# Side-chain swaps in a nanobody against a Nitrososphaerota DNA-binding protein

Target, a double-stranded DNA-binding protein from Nitrososphaerota (possibly one domain of it): MTEEDKELEILKAKRLREMQKNINEQQKQEDLKAQKLSSPDVPSPREILIKQLGYRGLEVLQNAETQFSNETQLVVIKLAELIQSGEVTETIDGGKLLTLIN

Starting nanobody, numbered sequentially along its chain: QVQLQESGGGLVQAGGSLRLSCAASGNISGALRTGWYRQAPGKEREFVASINSMGNTDYADSVKGRFTISRDNAKNTVYLQMNSLKPEDTAVYYCAVRLITVRARLSLEYYWGQGTQVTVSS

All structures and outcomes below were computed, and none has been tested experimentally.

## CDR1 and CDR2 along the target helix

Trial 1 made the swap Leu32→Phe in the starting nanobody, which served as the first template. This CDR1 leucine had rested against target Val75 and Lys78. The swap was predicted to impair binding severely. No reliable binding mode emerged, perhaps because a rigid aromatic ring could not fit the space that leucine occupied on the helix.

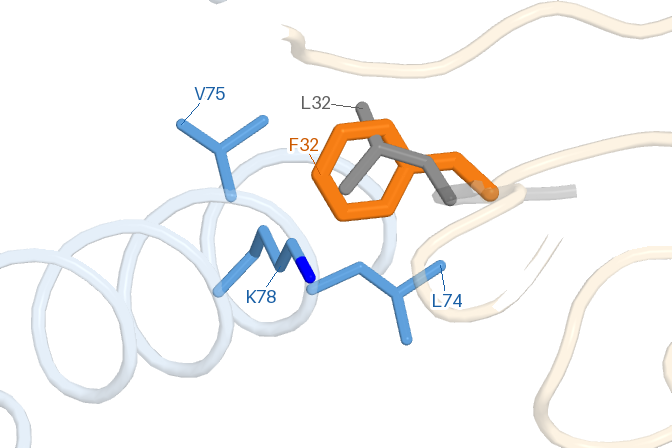
Leu32→Phe near target Leu74, Val75 and Lys78, with the old side chain in gray, the new one in orange and target residues in blue. Here and below, any dashes link polar atoms that lie close in one sampled model; the text follows the consensus of the predictions, so the two can differ.

Trial 2 introduced Gly30→Trp, also in CDR1, where the glycine had only grazed target Lys78. The variant was predicted to bind more weakly. The tryptophan lay against target Ile77 and the nanobody shifted, bringing its Val102 onto target Glu87 but taking its Leu32 off target Lys78. Accommodating the large ring may have cost more than the new contacts returned.

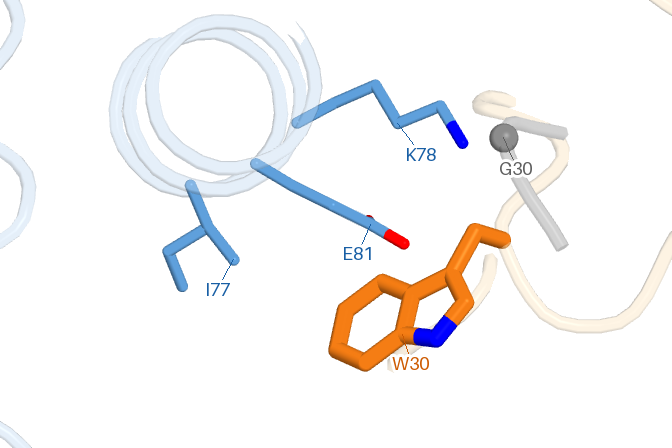
Gly30→Trp with target Ile77, Lys78 and Glu81, the old binder overlaid on the new pose.

Trial 3 combined Arg33→Ile in CDR1 with Asn52→Glu in CDR2. The arginine had no steady partner, while the asparagine sat against target Leu74. Together they were predicted to destabilize the complex greatly. The nanobody's placement became uncertain, and the effects of the two swaps could not be separated.

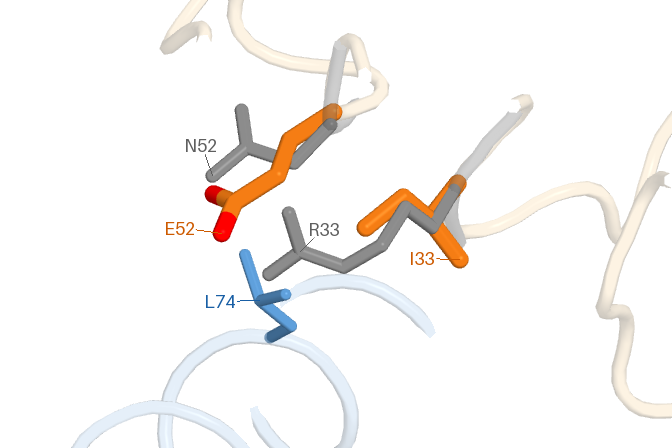
Arg33→Ile and Asn52→Glu near target Leu74, the variant overlaid on the earlier pose.

## CDR3 and the patch around target Leu79

Trial 4 shortened a CDR3 side chain with Ile100→Val. The isoleucine had packed against target Lys78 and Leu79. Removing this one carbon was predicted to be very harmful. No dependable pose remained, which suggested that the site needed the full reach of isoleucine and that nonpolar character alone was insufficient.

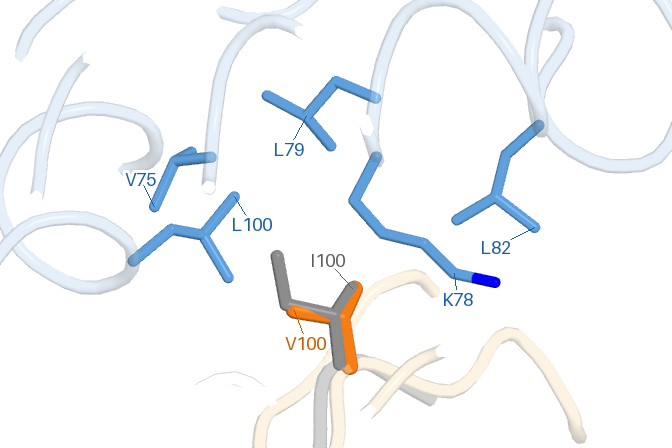
Ile100→Val among target Val75, Lys78, Leu79, Leu82 and Leu100.

In trial 5, the swap was Leu106→Arg. The leucine had nestled among target Leu79, Val88, Ile92 and Leu100, with its backbone hydrogen-bonded to target Lys96. Much weaker binding was predicted, and the complex had no well-defined arrangement. A long, charged side chain was probably a poor match for this hydrophobic pocket.

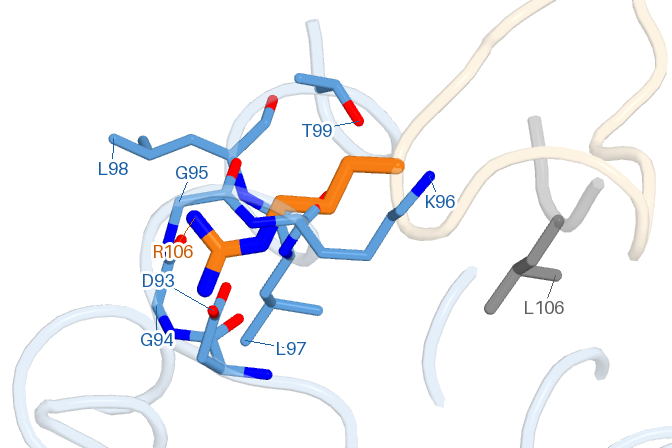
Leu106→Arg near the target stretch from Asp93 to Thr99, the variant overlaid on the earlier pose.

Trial 6 paired Asn52→Leu with Ile100→Glu, replacing residues that had touched target Leu74 and target Lys78 and Leu79, respectively. The pair was predicted to impair binding greatly, and no credible pose was found. Putting a carboxylate against target Leu79 was a plausible cause, although the swap at position 52 could have contributed.

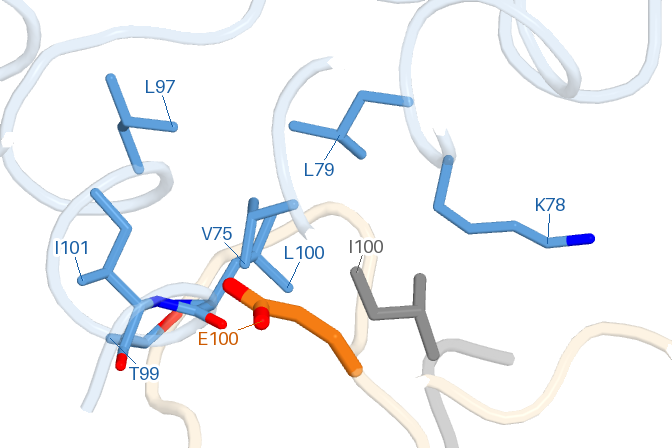
Ile100→Glu near target Val75, Lys78, Leu79 and Leu100, the variant overlaid on the earlier pose.

Trial 7 tested Leu106→Glu at the residue that filled the pocket of target Leu79, Val88, Ile92 and Leu100. This was predicted to destabilize the complex severely. The nanobody again lacked a reliable placement. Since charges of both signs had fared badly, the likely problem was burying a polar group where leucine had fitted.

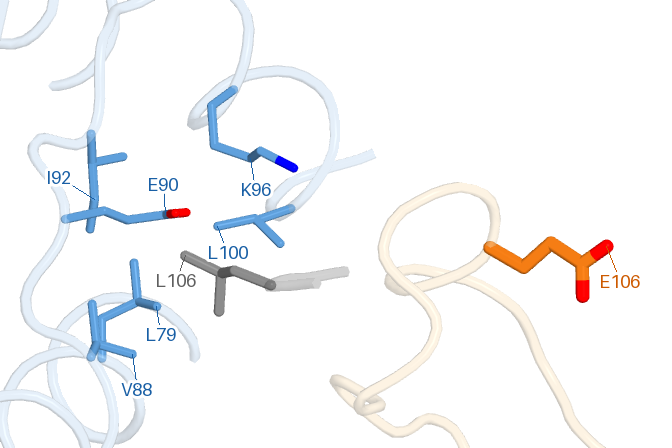
Leu106→Glu with target Leu79, Val88, Glu90, Ile92, Lys96 and Leu100, the variant overlaid on the earlier pose.

Trial 8 removed a neighboring side chain with Arg105→Gly. The arginine had held its positive charge close to that of target Lys96. The swap was predicted to improve binding, and this variant became the template. The glycine made no lasting contact, and the pose shifted. Relief of charge repulsion was the simplest explanation, though a more flexible loop may also have helped.

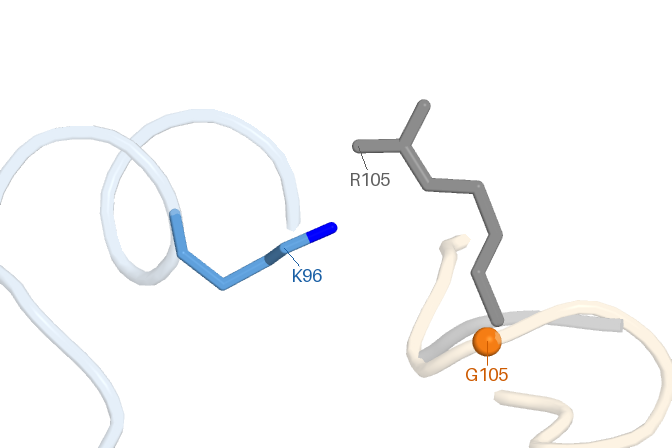
Arg105→Gly beside target Lys96.

Trial 9 added Ile100→Leu and Ser107→Thr to the Gly105 template. The isoleucine had contacted target Lys78 and Leu79, and the serine had brushed target Leu100. The combination was predicted to be harmful. The new leucine kept both partners and also reached target Leu100, while the threonine lightly touched target Lys96 and Leu100. These contacts did not explain the decline.

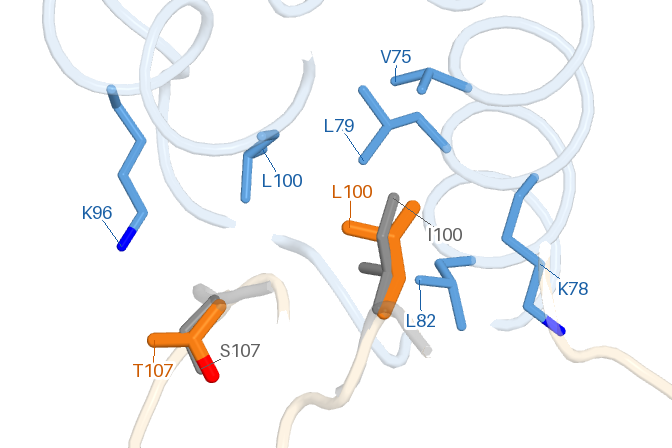
Ile100→Leu and Ser107→Thr with target Val75, Lys78, Leu79, Leu82, Lys96 and Leu100.

## CDR2 together with the flanking loops

Trial 10 combined Ser53→Tyr in CDR2 with Leu108→Asp in CDR3. The serine had made slight contact with target Leu74, and the leucine had lain against target Leu100. The variant was predicted to bind far more weakly. The tyrosine met target Ile77 and hydrogen-bonded to target Glu81, while the aspartate only skimmed target Thr99 and Leu100. In the shifted pose, binder Met54 reached target Ile77 and binder Arg98 bonded to the backbone of target Leu100. However, binder Leu32, Ile100 and Leu106 lost their packing on target Val75, Leu79 and Val88, respectively. The gains apparently could not offset a loosened hydrophobic core.

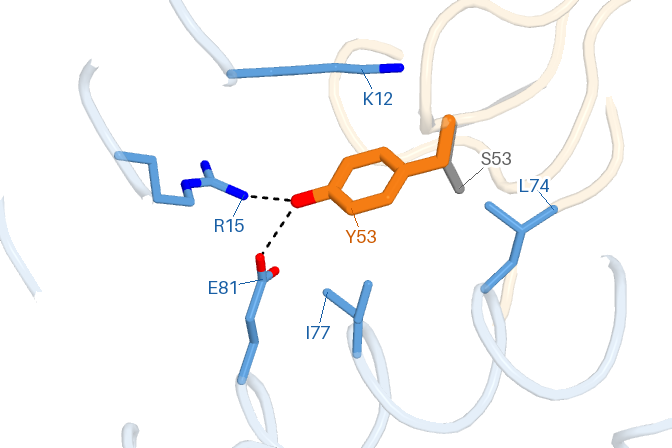
Ser53→Tyr with target Lys12, Arg15, Leu74, Ile77 and Glu81, the old binder overlaid on the new pose.

Trial 11 brought together Leu32→Glu and Asn52→Tyr. In this template the leucine covered target Leu74, Val75 and Lys78, and the asparagine adjoined target Leu74. A large loss of binding was predicted, with no trustworthy pose. Either a charge on this largely nonpolar surface or added bulk at position 52 could have been responsible.

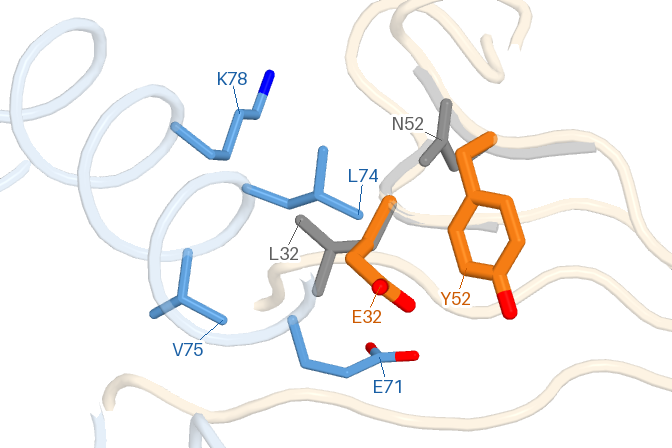
Leu32→Glu and Asn52→Tyr with target Glu71, Leu74, Val75 and Lys78, the variant overlaid on the earlier pose.

Trial 12 made the swaps Met54→Tyr and Leu106→Tyr. The methionine had leaned on target Leu74, and the leucine had occupied the pocket beside target Val88 and Ile92. The pair was predicted to be severely harmful and gave no settled binding mode. Tyrosine may have been too large and polar for the pocket, though its effect there was not isolated.

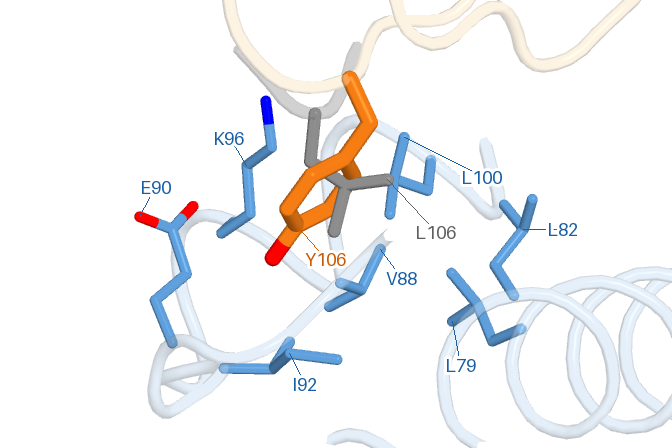
Leu106→Tyr among target Leu79, Leu82, Val88, Glu90, Ile92, Lys96 and Leu100.

Trial 13 joined Ser53→Asp, at the light contact with target Leu74, to Ile100→Val, at the contact with target Lys78 and Leu79. Binding was predicted to be greatly impaired. The aspartate packed against target Leu74 and formed a salt bridge with target Lys78, while the valine traded its former partners for target Leu82. Binder Ser29 gained a backbone hydrogen bond to target Lys78 and binder Val102 met target Glu87, but binder Leu108 left target Leu100. Given trial 4, the shortened side chain was the likelier cause.

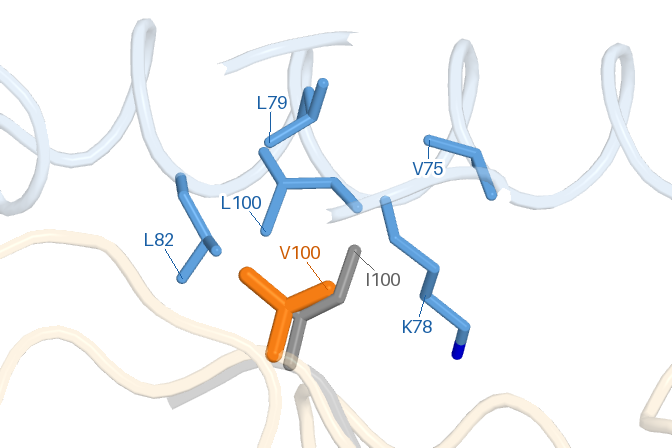
Ile100→Val with target Val75, Lys78, Leu79, Leu82 and Leu100.

## The rim of the interface

Trial 14 tested Gly30→Leu with Leu108→Met. The glycine had lain at the edge of target Lys78, and the leucine against target Leu100. These swaps were predicted to destabilize the complex. Both new residues made essentially the same contacts as the old, so the contacts offered no explanation.

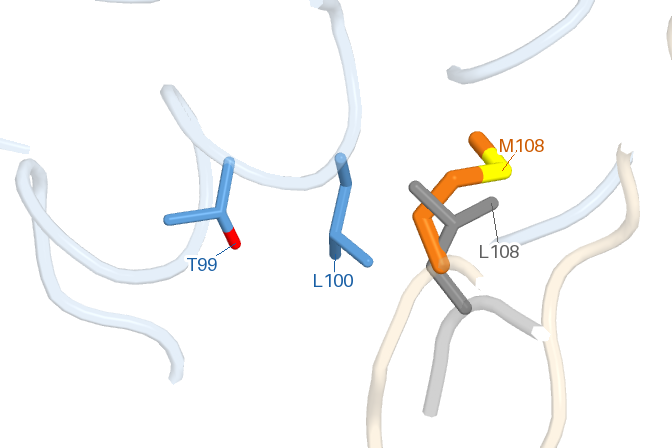
Leu108→Met with target Thr99 and Leu100, the old binder overlaid on the new pose.

In trial 15, Gly30→Ser accompanied Val102→Ile. The glycine had grazed target Lys78, and the CDR3 valine had loosely touched target Leu82, Glu87 and Val88. The variant was predicted to bind more weakly. This was despite a hydrogen bond from the serine to target Lys78 and closer packing of the isoleucine on target Glu87. Exposed contacts like these may have added little.

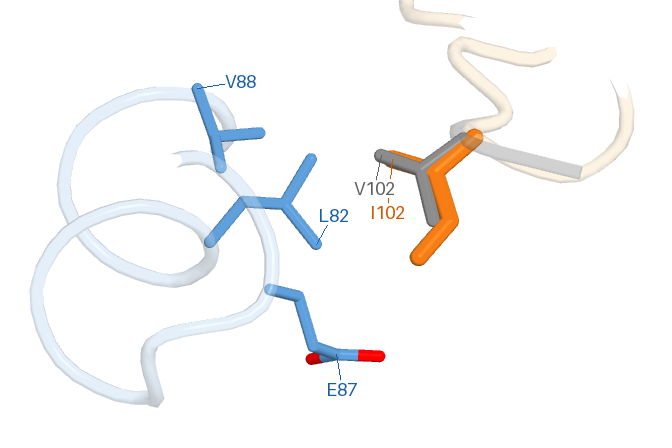
Val102→Ile near target Leu82, Glu87 and Val88.

Trial 16 revisited those lightly engaged positions with Gly30→Glu, beside target Lys78, and Val102→Leu, beside target Leu82, Glu87 and Val88. The pair was predicted to impair binding. The leucine rested on target Glu87, while the glutamate only brushed target Lys78 without forming a salt bridge. Every variant lacking Gly30 had fared worse, hinting that CDR1 relied on glycine's backbone freedom, although only the tryptophan had been tested alone.

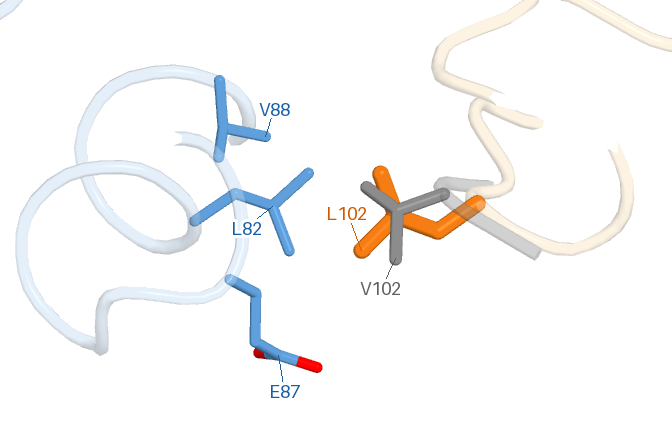
Val102→Leu near target Leu82, Glu87 and Val88.

## The helix face around target Glu71 and Leu74

Trial 17 combined Arg33→Asn and Asn52→Lys. In the Gly105 template, the arginine formed a salt bridge with target Glu71, and the asparagine packed against target Leu74. The swaps were predicted to be harmful. Position 33 lost steady contact, and the lysine took over the bridge to target Glu71. As the pose moved, binder Ile100 gained target Val75 and binder Leu32 lost target Lys78. Making the bridge from another loop may have compromised the fit.

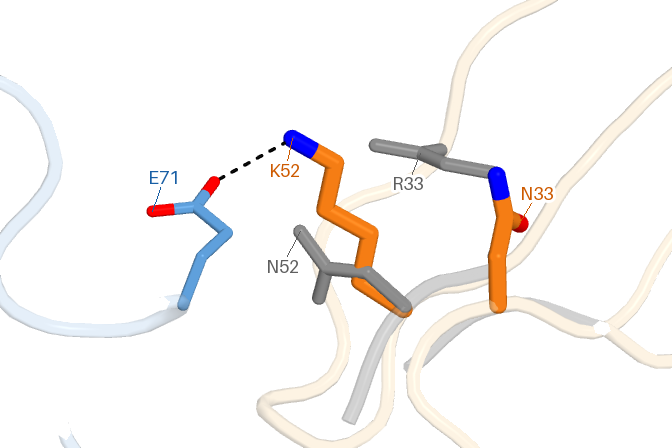
Arg33→Asn and Asn52→Lys near target Glu71, the old binder overlaid on the new pose.

Trial 18 introduced Ser53→Ala and Arg98→Asp. The serine had been marginally in contact with target Leu74, and the CDR3 arginine with target Glu71 and Asn102. The pair was predicted to be harmless, leaving binding about the same, and was not carried forward. The alanine grazed target Leu74 and Lys78, and the aspartate had no steady partner. A shifted pose added a hydrogen bond from binder Asn27 to target Glu87, a backbone hydrogen bond from binder Ser29 to target Lys78, and packing of binder Met54 on target Ile77. Small gains and losses may have canceled out.

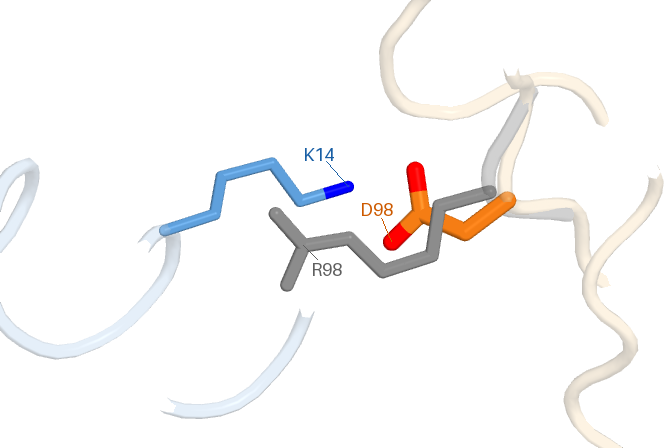
Arg98→Asp with target Lys14, the old binder overlaid on the new pose.

Trial 19 made the adjacent swaps Asn52→Asp and Ser53→Phe. The asparagine had packed against target Leu74, which the serine had only brushed. The variant was predicted to bind more tightly and became the template. The aspartate stayed on target Leu74, while the phenylalanine spread across target Leu74, Ile77 and Lys78. The pose adjusted, adding a backbone hydrogen bond from binder Ser29 to target Lys78, a hydrogen bond from binder Arg98 to the backbone of target Ile101, and packing of binder Ile100 on target Leu82. The ring plausibly helped by covering nonpolar helix surface, but neither swap was tested alone.

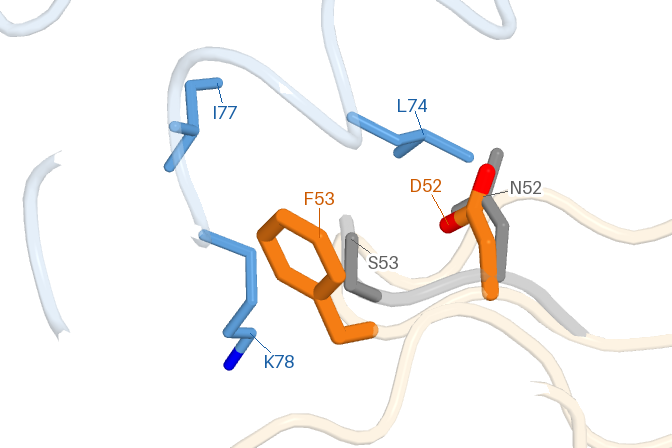
Asn52→Asp and Ser53→Phe with target Leu74, Ile77 and Lys78, the old binder overlaid on the new pose.

## What the target wants from a binder

The best design overall carried Asn52→Asp, Ser53→Phe and Arg105→Gly. It had a confidently modeled interface and was predicted to bind far more tightly than the starting nanobody.

Final sequence: QVQLQESGGGLVQAGGSLRLSCAASGNISGALRTGWYRQAPGKEREFVASIDFMGNTDYADSVKGRFTISRDNAKNTVYLQMNSLKPEDTAVYYCAVRLITVRAGLSLEYYWGQGTQVTVSS

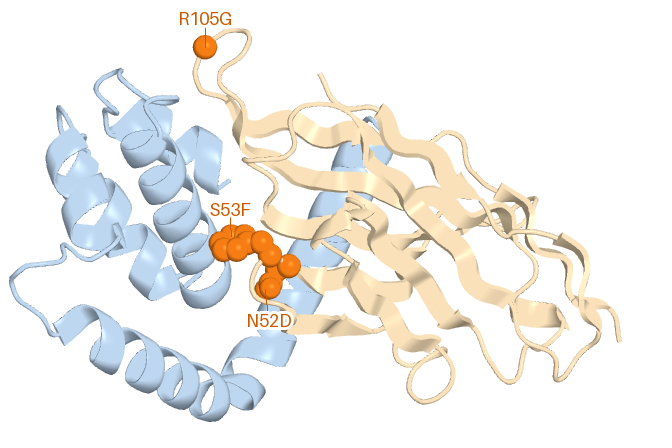
The whole final complex, with the target in pale blue, the binder in pale orange and the side chains that differ from the start as orange spheres.

The predictions favored closely fitted aliphatic side chains at the center of the interface. These were binder Leu106 in the pocket of target Leu79, Val88, Ile92 and Leu100, binder Ile100 against target Lys78, Leu79 and Leu82, and binder Leu32 across target Leu74, Val75 and Lys78. Each was sensitive to even a single swap.

Around this core, the favored design covered target Leu74 and Ile77 with binder Phe53 and Met54, kept a compact polar residue at position 52, and held binder Leu108 against target Leu100. Binder Arg33 and Arg98 paired with target Glu71, although Arg98 had appeared dispensable in trial 18. Evidence for these positions was weaker because they were only changed in pairs.

The predictions argued against charged or aromatic replacements in the core, shortening binder Ile100, replacing binder Gly30, and placing a positive side chain at position 105 next to target Lys96. They favored preserving the hydrophobic fit over adding hydrogen bonds or salt bridges at its edge.